# Interface chemistry of an antibody Fv designed against an integrating conjugative element protein

## The sequences and the site

The target was an integrating conjugative element protein from a Chromatiales bacterium: MLWLWCVPLLAGGAYQGFSAPQITFPVETPGMQAAIGVIDRELAHPPLRSIAILGADDISVQWLKINRGYLKSLGAIGIVVNVESFEQLEILRSYSSIPLIALSGAWAIEHYGVVYPVLIDARAGRLRQ

The starting design was an antibody Fv of 229 residues: VH: QVQLKESGPGLVAPSQSLSITCTVSGFSEDNLWAHWVRQPPGKGLEWLGMIFATGKTLYNSALKSRLSISKDNSKSQVFLKMNSLQTDDTAMYYCARRDDDLSINDFALAYWGQGTLVTVSA VL: DIVMTQSHKFMSTSVGDRVSITCKASQDIGTYLAWYQQKPGQSPKLLIYSASSRYTGVPDRFTGSGSGTDFTFTISSVQAEDLAVYYCQQTRSSPYTFGGGTKLELK

Co-folded model of the target and the binder:
């Protein structure tokens, strides 16, 4: 497990209550982009907690709306890997049933791919859109 | 259809506080948010601030020390409070919001209330 | 703060003319720009968003163009009901500042 991936997730509410005044915008992840895709595969090592990966785009907004109930039932956290401003993040948060944290997604590329929105579903043991 | 209506005090004395209510109808109950814009008589538009559906606020930096924006989701109301009024705060005060069908990245104000005139005079 | 400048406070025109109103941003705002029309005694009405996209119900004679710092709003054939004040607004970052307005008047 990458230590960078563990630090944000295990830092005692950093992702849940994180209102970090230290976030510098834009938050960018070169190589990751929003797309409508077919992603559904088994995770060899499901994480302890479900994670949604998304951006500040209309595809991610629709995905948050459609999955509102399920994401909340999972107790998931969302990581926004491409967002230009605080204002964009706050609009995105207004559509979300789960906490959203702005953080570069380089940590996710190797194991979870380059397309968002995507759910790392710890309950189901699956990576899916 | 989305509708906004401002309600305010009309006449206010200098150094007093202004309170204006924006009542919003025709939207989802979970998505109450608005911008505040004012216009002095015969002059241009000035953005004052906004409140997001999350409850977070942004203010025009020139007025930030005197402004407070809040809301009551159960009443579909957004509130503007401005302290330490002076005569140059005389203006038409509008609430406005974006159309939710626009891209998340666009904050253009598609819906406006009729405005409420506030006159600051001794 | 991003300053929005409309260099002409007034523009004289005649019904049927083509008129263009300009707006300049003090820094690059991409296409995050809106145009509003305001008639006496009325609230502003959104005409153009994202610099060039016409809002629902807005007639085809109203168009917007530009990106970066220089923007243009055009009425291809002015009608009597188009006599109003026109404002640009940047929607890139708060405070979401307006231009000073351009009043379109009959000659």
């Amino acid at each position: 497990m990458l230590w960078l991936w563990c630090v944000p997730l295990l830092a005692g509410g950093a992702y849940q209550g994180f209102s970090a005044p230290q976030i510098t915008f834009p938050v960018e992840t070169p190589g990751m982009q929003a797309a409508i895709g077919v992603i559904d595969r088994e995770l060899a090592h499901p994480p302890l907690r479900s994670i949604a990966i998304l951006g500040a785009d209309d595809i991610s907004v629709q995905w948050l709306k459609i999955n509102r109930g399920y994401l909340k039932s999972l107790g998931a956290i969302g990581i926004v890997v491409n967002v230009e401003s605080f204002e964009q993040l706050e609009i995105l948060r207004s559509y979300s049933s789960i906490p959203l944290i702005a953080l570069s997604g380089a940590w996710a590329i190797e194991h979870y791919g380059v397309v968002y929105p995507v759910l790392i579903d710890a309950r189901a043991g699956r990576l899916r859109q | 259809q989305v509708q906004l209506k401002e309600s305010g005090p009309g006449l206010v004395a200098p150094s007093q506080s202004l309170s204006i209510t924006c009542t919003v109808s025709g939207f989802s109950e979970d998505n109450l948010w608005a911008h505040w814009v004012r216009q002095p008589p015969g002059k241009g538009l000035e953005w004052l601030g906004m409140i997001f559906a999350t409850g977070k606020t942004l203010y025009n930096s020139a007025l930030k020390s005197r402004l407070s924006i809040s809301k009551d989701n159960s009443k579909s109301q957004v509130f503007l409070k401005m302290n330490s009024l002076q005569t140059d705060d005389t203006a038409m005060y509008y609430c406005a919001r974006r159309d939710d069908d626009l891209s998340i990245n666009d904050f253009a104000l598609a819906y406006w209330g009729q405005g409420t005139l506030v006159t600051v005079s001794a | 703060d991003i300053v929005m400048t409309q260099s002409h406070k007034f523009m004289s025109t005649s019904v049927g003319d083509r008129v263009s109103i300009t707006c300049k941003a003090s820094q690059d705002i991409g296409t995050y720009l809106a145009w509003y029309q305001q008639k006496p005694g009325q609230s502003p009405k959104l005409l153009i968003y994202s610099a060039s996209s016409r809002y629902t119900g807005v007639p085809d004679r109203f168009t917007g163009s530009g990106s970066g710092t220089d923007f243009t709003f055009t009425i291809s054939s002015v009608q009597a009901e188009d006599l109003a004040v026109y404002y640009c607004q940047q929607t890139r970052s708060s405070p979401y500042t307006f231009g000073g307005g351009t009043k379109l008047e009959l000659k």

Binder residues carry the prefix H: for the heavy chain or L: for the light chain, and target residues carry none. Numbering is sequential along each chain and follows no antibody scheme.

The site was largely helical and rich in acidic residues. Its main helix presented the hydrophobic Phe86 and Ile91 among Glu87, Gln88 and Glu90, followed by Arg93, Ser94 and Tyr95. CDR-H2 lay along this helix, while CDR-H3 reached from it to Asp57, Asp58 and Val61. The light chain met Glu87 and the loop residue Glu84.

All structures, and all effects on binding, were computed rather than measured. Each trial was built on the best design so far, called the reference, and compared with it.

## CDR-H3, CDR-H2 and CDR-L3 around the main helix

Trial 1 combined H:Arg98 to Trp, H:Ser103 to Asn, H:Ile104 to Tyr and L:Ser93 to Asn. H:Ile104 had nestled against Asp57, Val61, Ile91 and Leu92, with a backbone hydrogen bond to Asp58. H:Arg98, H:Ser103 and L:Ser93 had only grazed Tyr95, Asp58 and Glu87, respectively. The resulting interface was predicted to be far less stable, and the mutations were discarded. The variant could not be placed reliably on the target. A tyrosine may have been too large for the space that H:Ile104 filled, but no single mutation could be blamed.

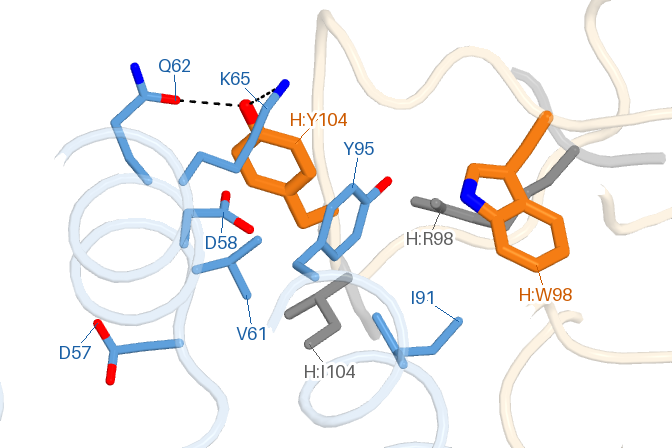
H:Ile104 to Tyr and H:Arg98 to Trp near Asp57, Asp58, Val61, Ile91 and Tyr95, with old side chains in gray, new ones in orange and target residues in blue. The close-ups each come from a single predicted structure, whose polar contacts are dashed; the text goes by what most predictions agree on, which may be fewer bonds.

Trial 2 changed H:Thr54 to Val. The threonine had formed a hydrogen bond to Glu90 and rested against Arg93 and Ser94. Judged against the reference, the variant's predicted hold on the target was far looser, and it was set aside. No dependable model of the complex emerged. Valine has nearly the shape of threonine but carries a methyl in place of the hydroxyl, so the lost bond to Glu90 was the likeliest cause.

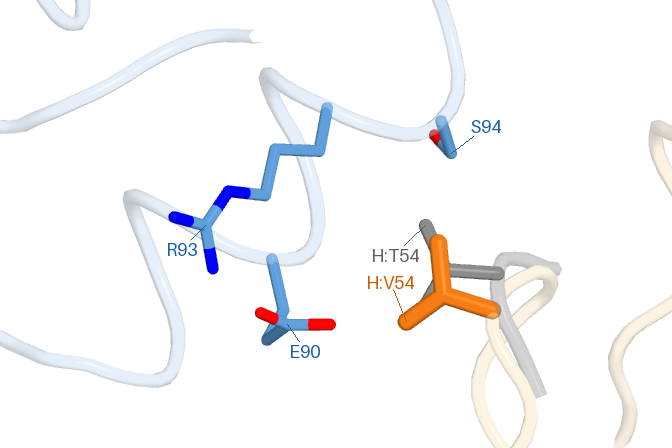
H:Thr54 to Val, shown with Glu90, Arg93 and Ser94.

Trial 3 changed L:Tyr96 to Ser, removing a CDR-L3 ring that had leaned on Glu87. The variant was predicted to outperform the reference as a binder, and it took its place. The serine made no lasting contact with the target, and H:Phe107 also lost its contact with Glu87. Less aromatic crowding may have left that carboxylate better solvated in this background, although no new interaction explained the gain.

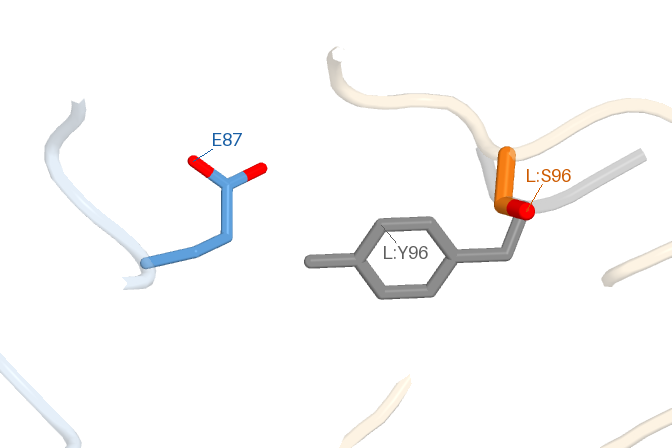
L:Tyr96 to Ser, shown with Glu87.

## CDR-H2 and CDR-H1 along the helix face

Trial 4 changed H:Phe52 to His. The phenyl ring had lain across Phe86, Glu87, Glu90 and Ile91. In this mutant, computed binding was greatly diminished, and the phenylalanine stayed. The bound arrangement was too uncertain for contacts to be assigned. Histidine is aromatic but smaller and more polar, and it probably made a poor cover for Ile91 and the aliphatic stems of the glutamates.

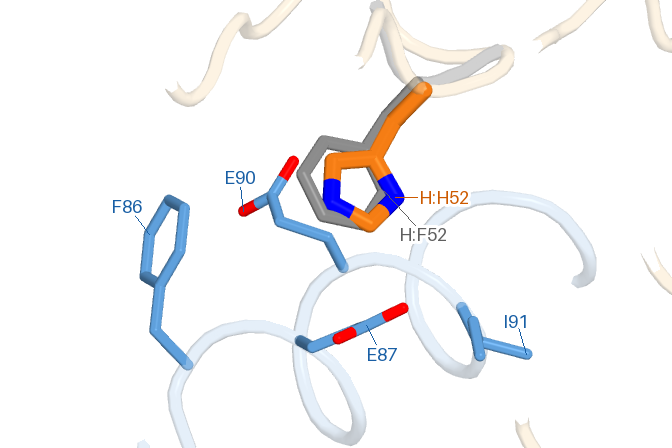
H:Phe52 to His, shown with Phe86, Glu87, Glu90 and Ile91.

Trial 5 changed H:Asn31 to Leu in CDR-H1, where the asparagine had made no sustained contact with the target. The prediction was enhanced binding, and the mutation joined L:Ser96 in the reference. The leucine settled against Ser94 and Tyr95. A nonpolar side chain can bury surface against a tyrosine ring, so the gain plausibly came from extending the interface to the end of the helix.

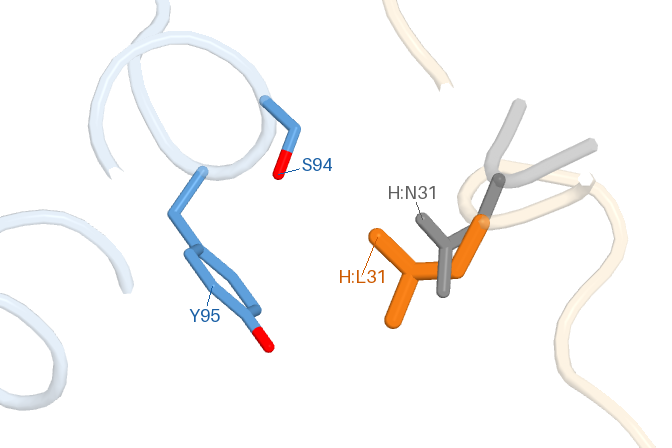
H:Asn31 to Leu, shown with Ser94 and Tyr95.

Trial 6 changed H:Phe52 to Met, replacing a ring that now covered Glu87, Glu90 and Ile91. The mutation was expected to render the binder far less potent and was rejected. Methionine touched Phe86 and Glu90 but no longer Glu87 or Ile91. Elsewhere, H:Thr54 lost its packing against Glu90, while H:Ile104 gained contact with Ala56. Taken with the histidine result, this suggested that position H:52 needed a side chain that was both flat and nonpolar.

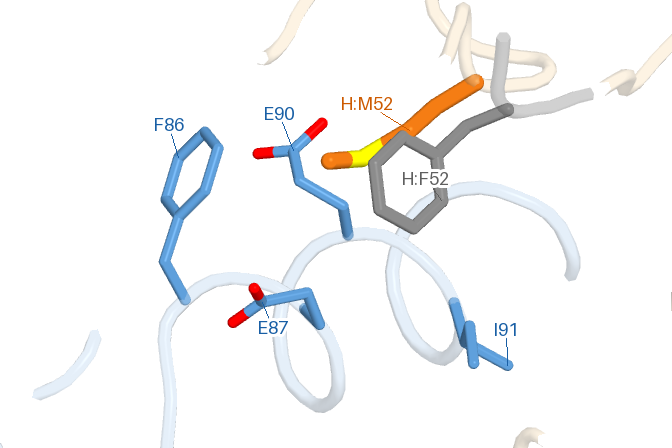
H:Phe52 to Met, shown with Phe86, Glu87, Glu90 and Ile91.

## The surroundings of Ile91 and the glutamates

Trial 7 changed H:Phe107 to Met in CDR-H3, where the ring had rested on Gln88 and Ile91. The modelled interface was about as stable as before, so the reference was unchanged. Methionine kept only the contact with Ile91, which implied that an aromatic ring mattered much less here than at H:52.

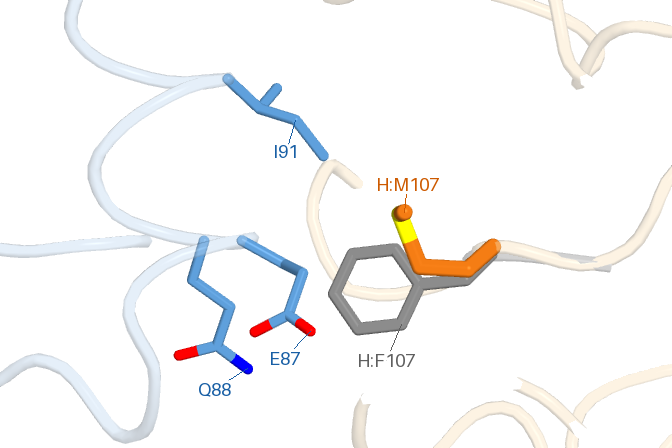
H:Phe107 to Met, shown with Glu87, Gln88 and Ile91.

Trial 8 changed H:Lys56 to Ser in CDR-H2. The lysine had lain against Glu90 and formed a salt bridge with it, but had also sat near the positive charge of Arg93. The variant's predicted hold was neither firmer nor looser than that of the reference, which was retained. Serine formed a hydrogen bond to Glu90 and touched both it and Phe86. H:Thr54 no longer packed against Glu90, and L:Ser94 lost a hydrogen bond to Glu87. Relief of the repulsion from Arg93 may have offset the missing salt bridge.

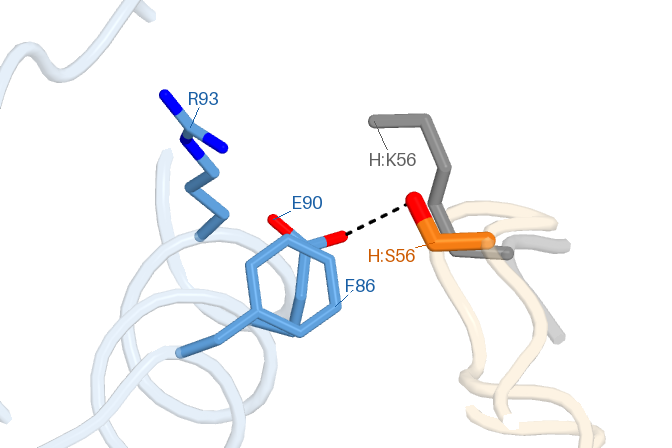
H:Lys56 to Ser, shown with Phe86, Glu90 and Arg93.

Trial 9 changed L:Tyr32 to Arg in CDR-L1. The tyrosine had leaned on Glu84 and formed hydrogen bonds to it and to Gln88. The variant was predicted to match the reference as a binder and was not adopted. Arginine made a salt bridge with Glu84, and H:Phe107 regained contact with Glu87. The ion pair was apparently worth about as much as the interactions it replaced, perhaps because pairing charges carries a cost in desolvation.

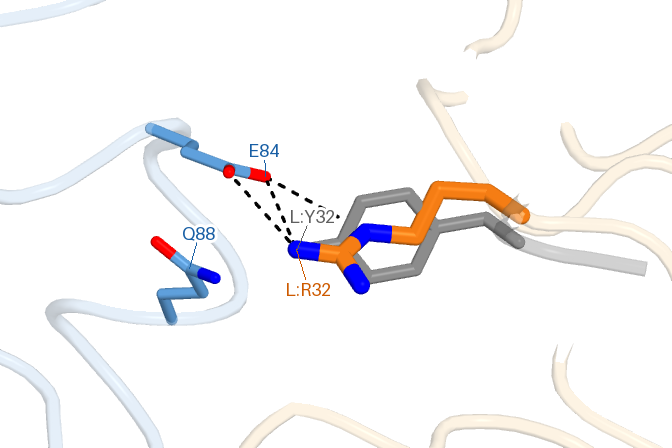
L:Tyr32 to Arg, shown with Glu84 and Gln88.

Trial 10 changed H:Phe107 to Leu, again replacing the ring that met Gln88 and Ile91. Computed binding was preserved in this mutant, and the reference stood. Leucine only brushed Glu87 and Ile91, and a hydrogen bond from H:Ser103 to Asp58 disappeared. As with methionine, close packing at H:107 seemed to contribute little.

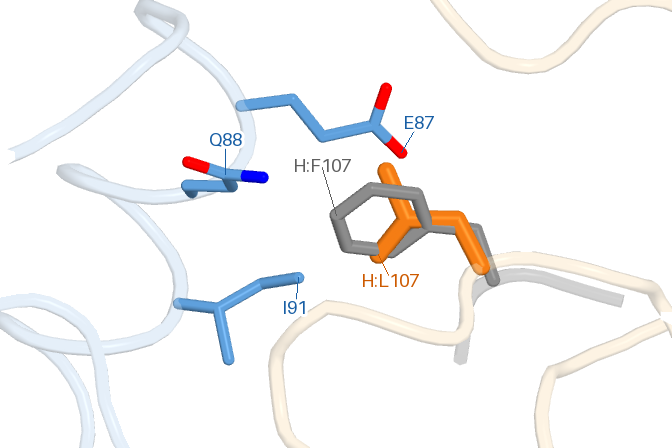
H:Phe107 to Leu, shown with Glu87, Gln88 and Ile91.

Trial 11 changed H:Trp33 to Ser, removing a CDR-H1 indole that had sat against Ile91. The prediction was essentially no effect on binding, and the tryptophan was kept. Serine had no persistent partner on the target, and L:Ser94 lost a hydrogen bond to Glu87. Other side chains, including H:Phe52 and H:Ile104, may have covered Ile91 well enough on their own.

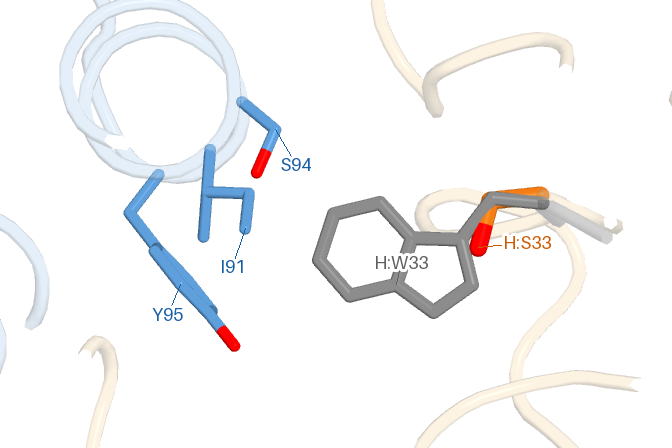
H:Trp33 to Ser, shown with Ile91, Ser94 and Tyr95.

Trial 12 combined H:Phe107 to Met, L:Tyr32 to Ser, L:Arg92 to Ser and L:Ser94 to Pro. H:Phe107 had contacted Gln88 and Ile91, and L:Tyr32 had hydrogen-bonded to Glu84 and Gln88. L:Arg92 had skimmed Glu84 and Ser85, while L:Ser94 had engaged Glu87 through backbone and side-chain hydrogen bonds. The combination was expected to make the binder less potent and was dropped. Neither new serine held on to the target, the proline merely rested against Glu87, and the methionine remained on Ile91. Proline has neither a hydroxyl nor a backbone NH to offer a carboxylate. Since the methionine alone had been neutral, the loss of polar light-chain contacts was the probable cause, although the individual contributions could not be separated.

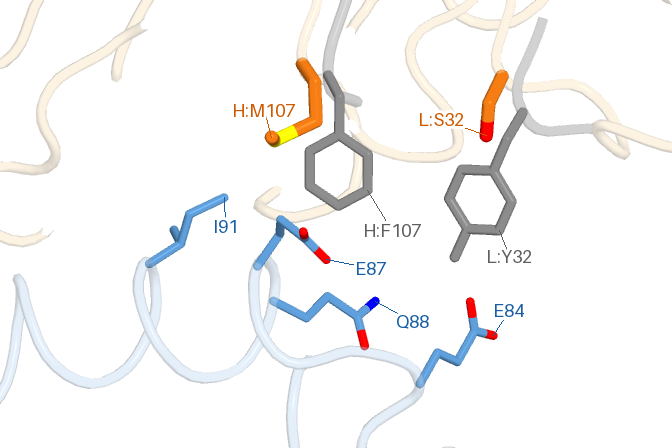
H:Phe107 to Met and L:Tyr32 to Ser, shown with Glu84, Glu87, Gln88 and Ile91.

Trial 13 changed H:Trp33 to Gln, exchanging the indole beside Ile91 for a flexible amide. The interface was predicted to be about as stable as before, leaving the reference in place. Glutamine found no regular contact, and L:Ser94 lost its hydrogen bonding to Glu87. The result agreed with the serine variant at H:33, and it suggested that losing the bonds to Glu87 was not enough by itself to explain trial 12.

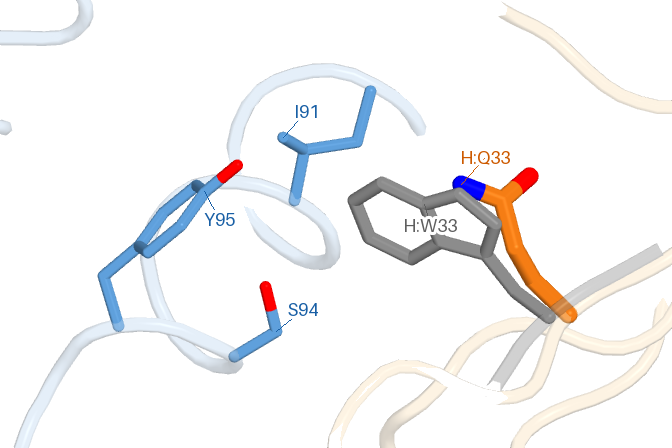
H:Trp33 to Gln, shown with Ile91, Ser94 and Tyr95.

## The polar surface from Glu84 to Arg93

Trial 14 combined H:Lys56 to Ser, H:Phe107 to Met, L:Tyr32 to Arg and L:Ser96 to Tyr, which restored the starting residue there. H:Lys56 had paired with Glu90 close to Arg93, H:Phe107 had met Gln88 and Ile91, and L:Tyr32 had bonded to Glu84 and Gln88. L:Ser96 had lacked a stable contact. Against the reference, the variant's predicted hold was firmer, and all four mutations were carried forward.

H:Ser56 touched Phe86 and hydrogen-bonded to Glu90, L:Arg32 formed a salt bridge with Glu84, and H:Ile104 gained contact with Ala56. H:Met107 only grazed Ile91, as L:Tyr96 did Glu87. Three of these mutations had been neutral alone and the fourth undid an earlier gain, so their effects probably depended on one another. Perhaps the tyrosine was easier to accommodate once H:107 was flexible, but the contacts did not settle this.

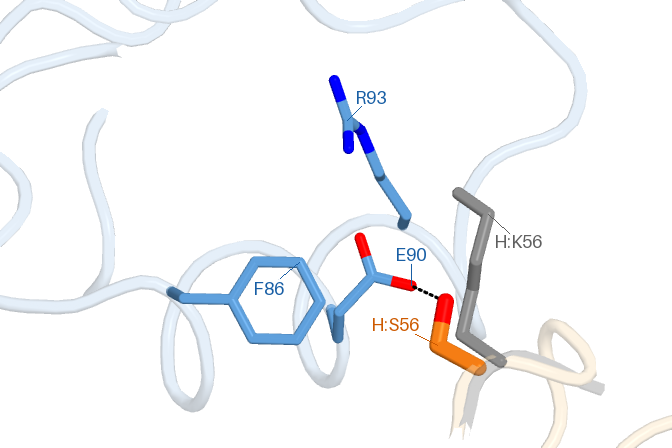
H:Lys56 to Ser, shown with Phe86, Glu90 and Arg93.

Trial 15 changed H:Thr54 to Glu. The threonine had hydrogen-bonded to Glu90 while lying against it, Arg93 and Ser94. The reference was predicted to remain the better binder and was kept. Glutamate still touched Arg93 and Ser94, but it lost Glu90 and formed no salt bridge with Arg93. Like valine, it could not donate a hydrogen bond to Glu90, and its charge may also have repelled that residue.

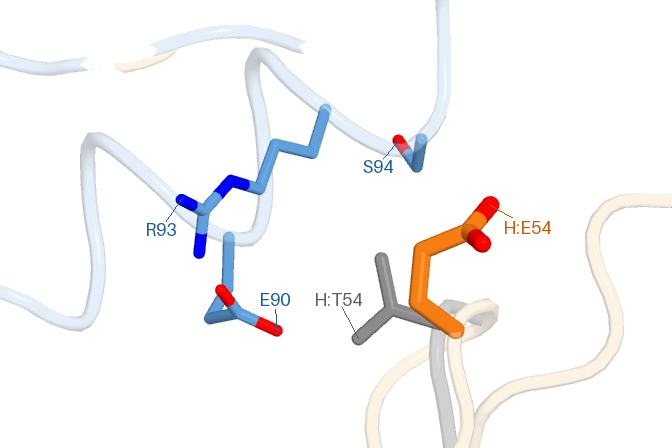
H:Thr54 to Glu, shown with Glu90, Arg93 and Ser94.

## The interface as a whole

The best design overall came from trial 14: VH: QVQLKESGPGLVAPSQSLSITCTVSGFSEDLLWAHWVRQPPGKGLEWLGMIFATGSTLYNSALKSRLSISKDNSKSQVFLKMNSLQTDDTAMYYCARRDDDLSINDMALAYWGQGTLVTVSA VL: DIVMTQSHKFMSTSVGDRVSITCKASQDIGTRLAWYQQKPGQSPKLLIYSASSRYTGVPDRFTGSGSGTDFTFTISSVQAEDLAVYYCQQTRSSPYTFGGGTKLELK

It differed from the start by H:Asn31 to Leu, H:Lys56 to Ser, H:Phe107 to Met and L:Tyr32 to Arg, and it was predicted to bind far better. Its interface was modelled with confidence and also included a salt bridge between H:Asp30 and Arg68.

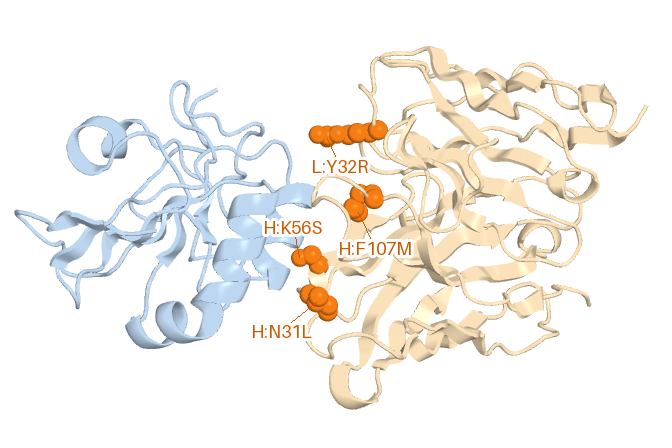
The whole final complex, with the target in pale blue, the binder in pale orange and the side chains that differ from the start as orange spheres.

The predictions favored nonpolar cover for the main helix, together with hydrogen-bond donors or positive charge for its glutamates. The clearest preferences were a phenyl ring at H:52 over Ile91 and a threonine hydroxyl at H:54 for Glu90, with leucine at H:31 adding contact at Tyr95. Isoleucine at H:104 spanned both parts of the site, although it was never tested alone. Serine at H:56, methionine at H:107 and arginine at L:32 were favored only as a group with tyrosine at L:96, while H:33 tolerated smaller polar residues. The predictions argued against a polar or flexible side chain at H:52, a nonpolar or acidic one at H:54, and removing the light chain's polar partners for Glu84 and Glu87 together.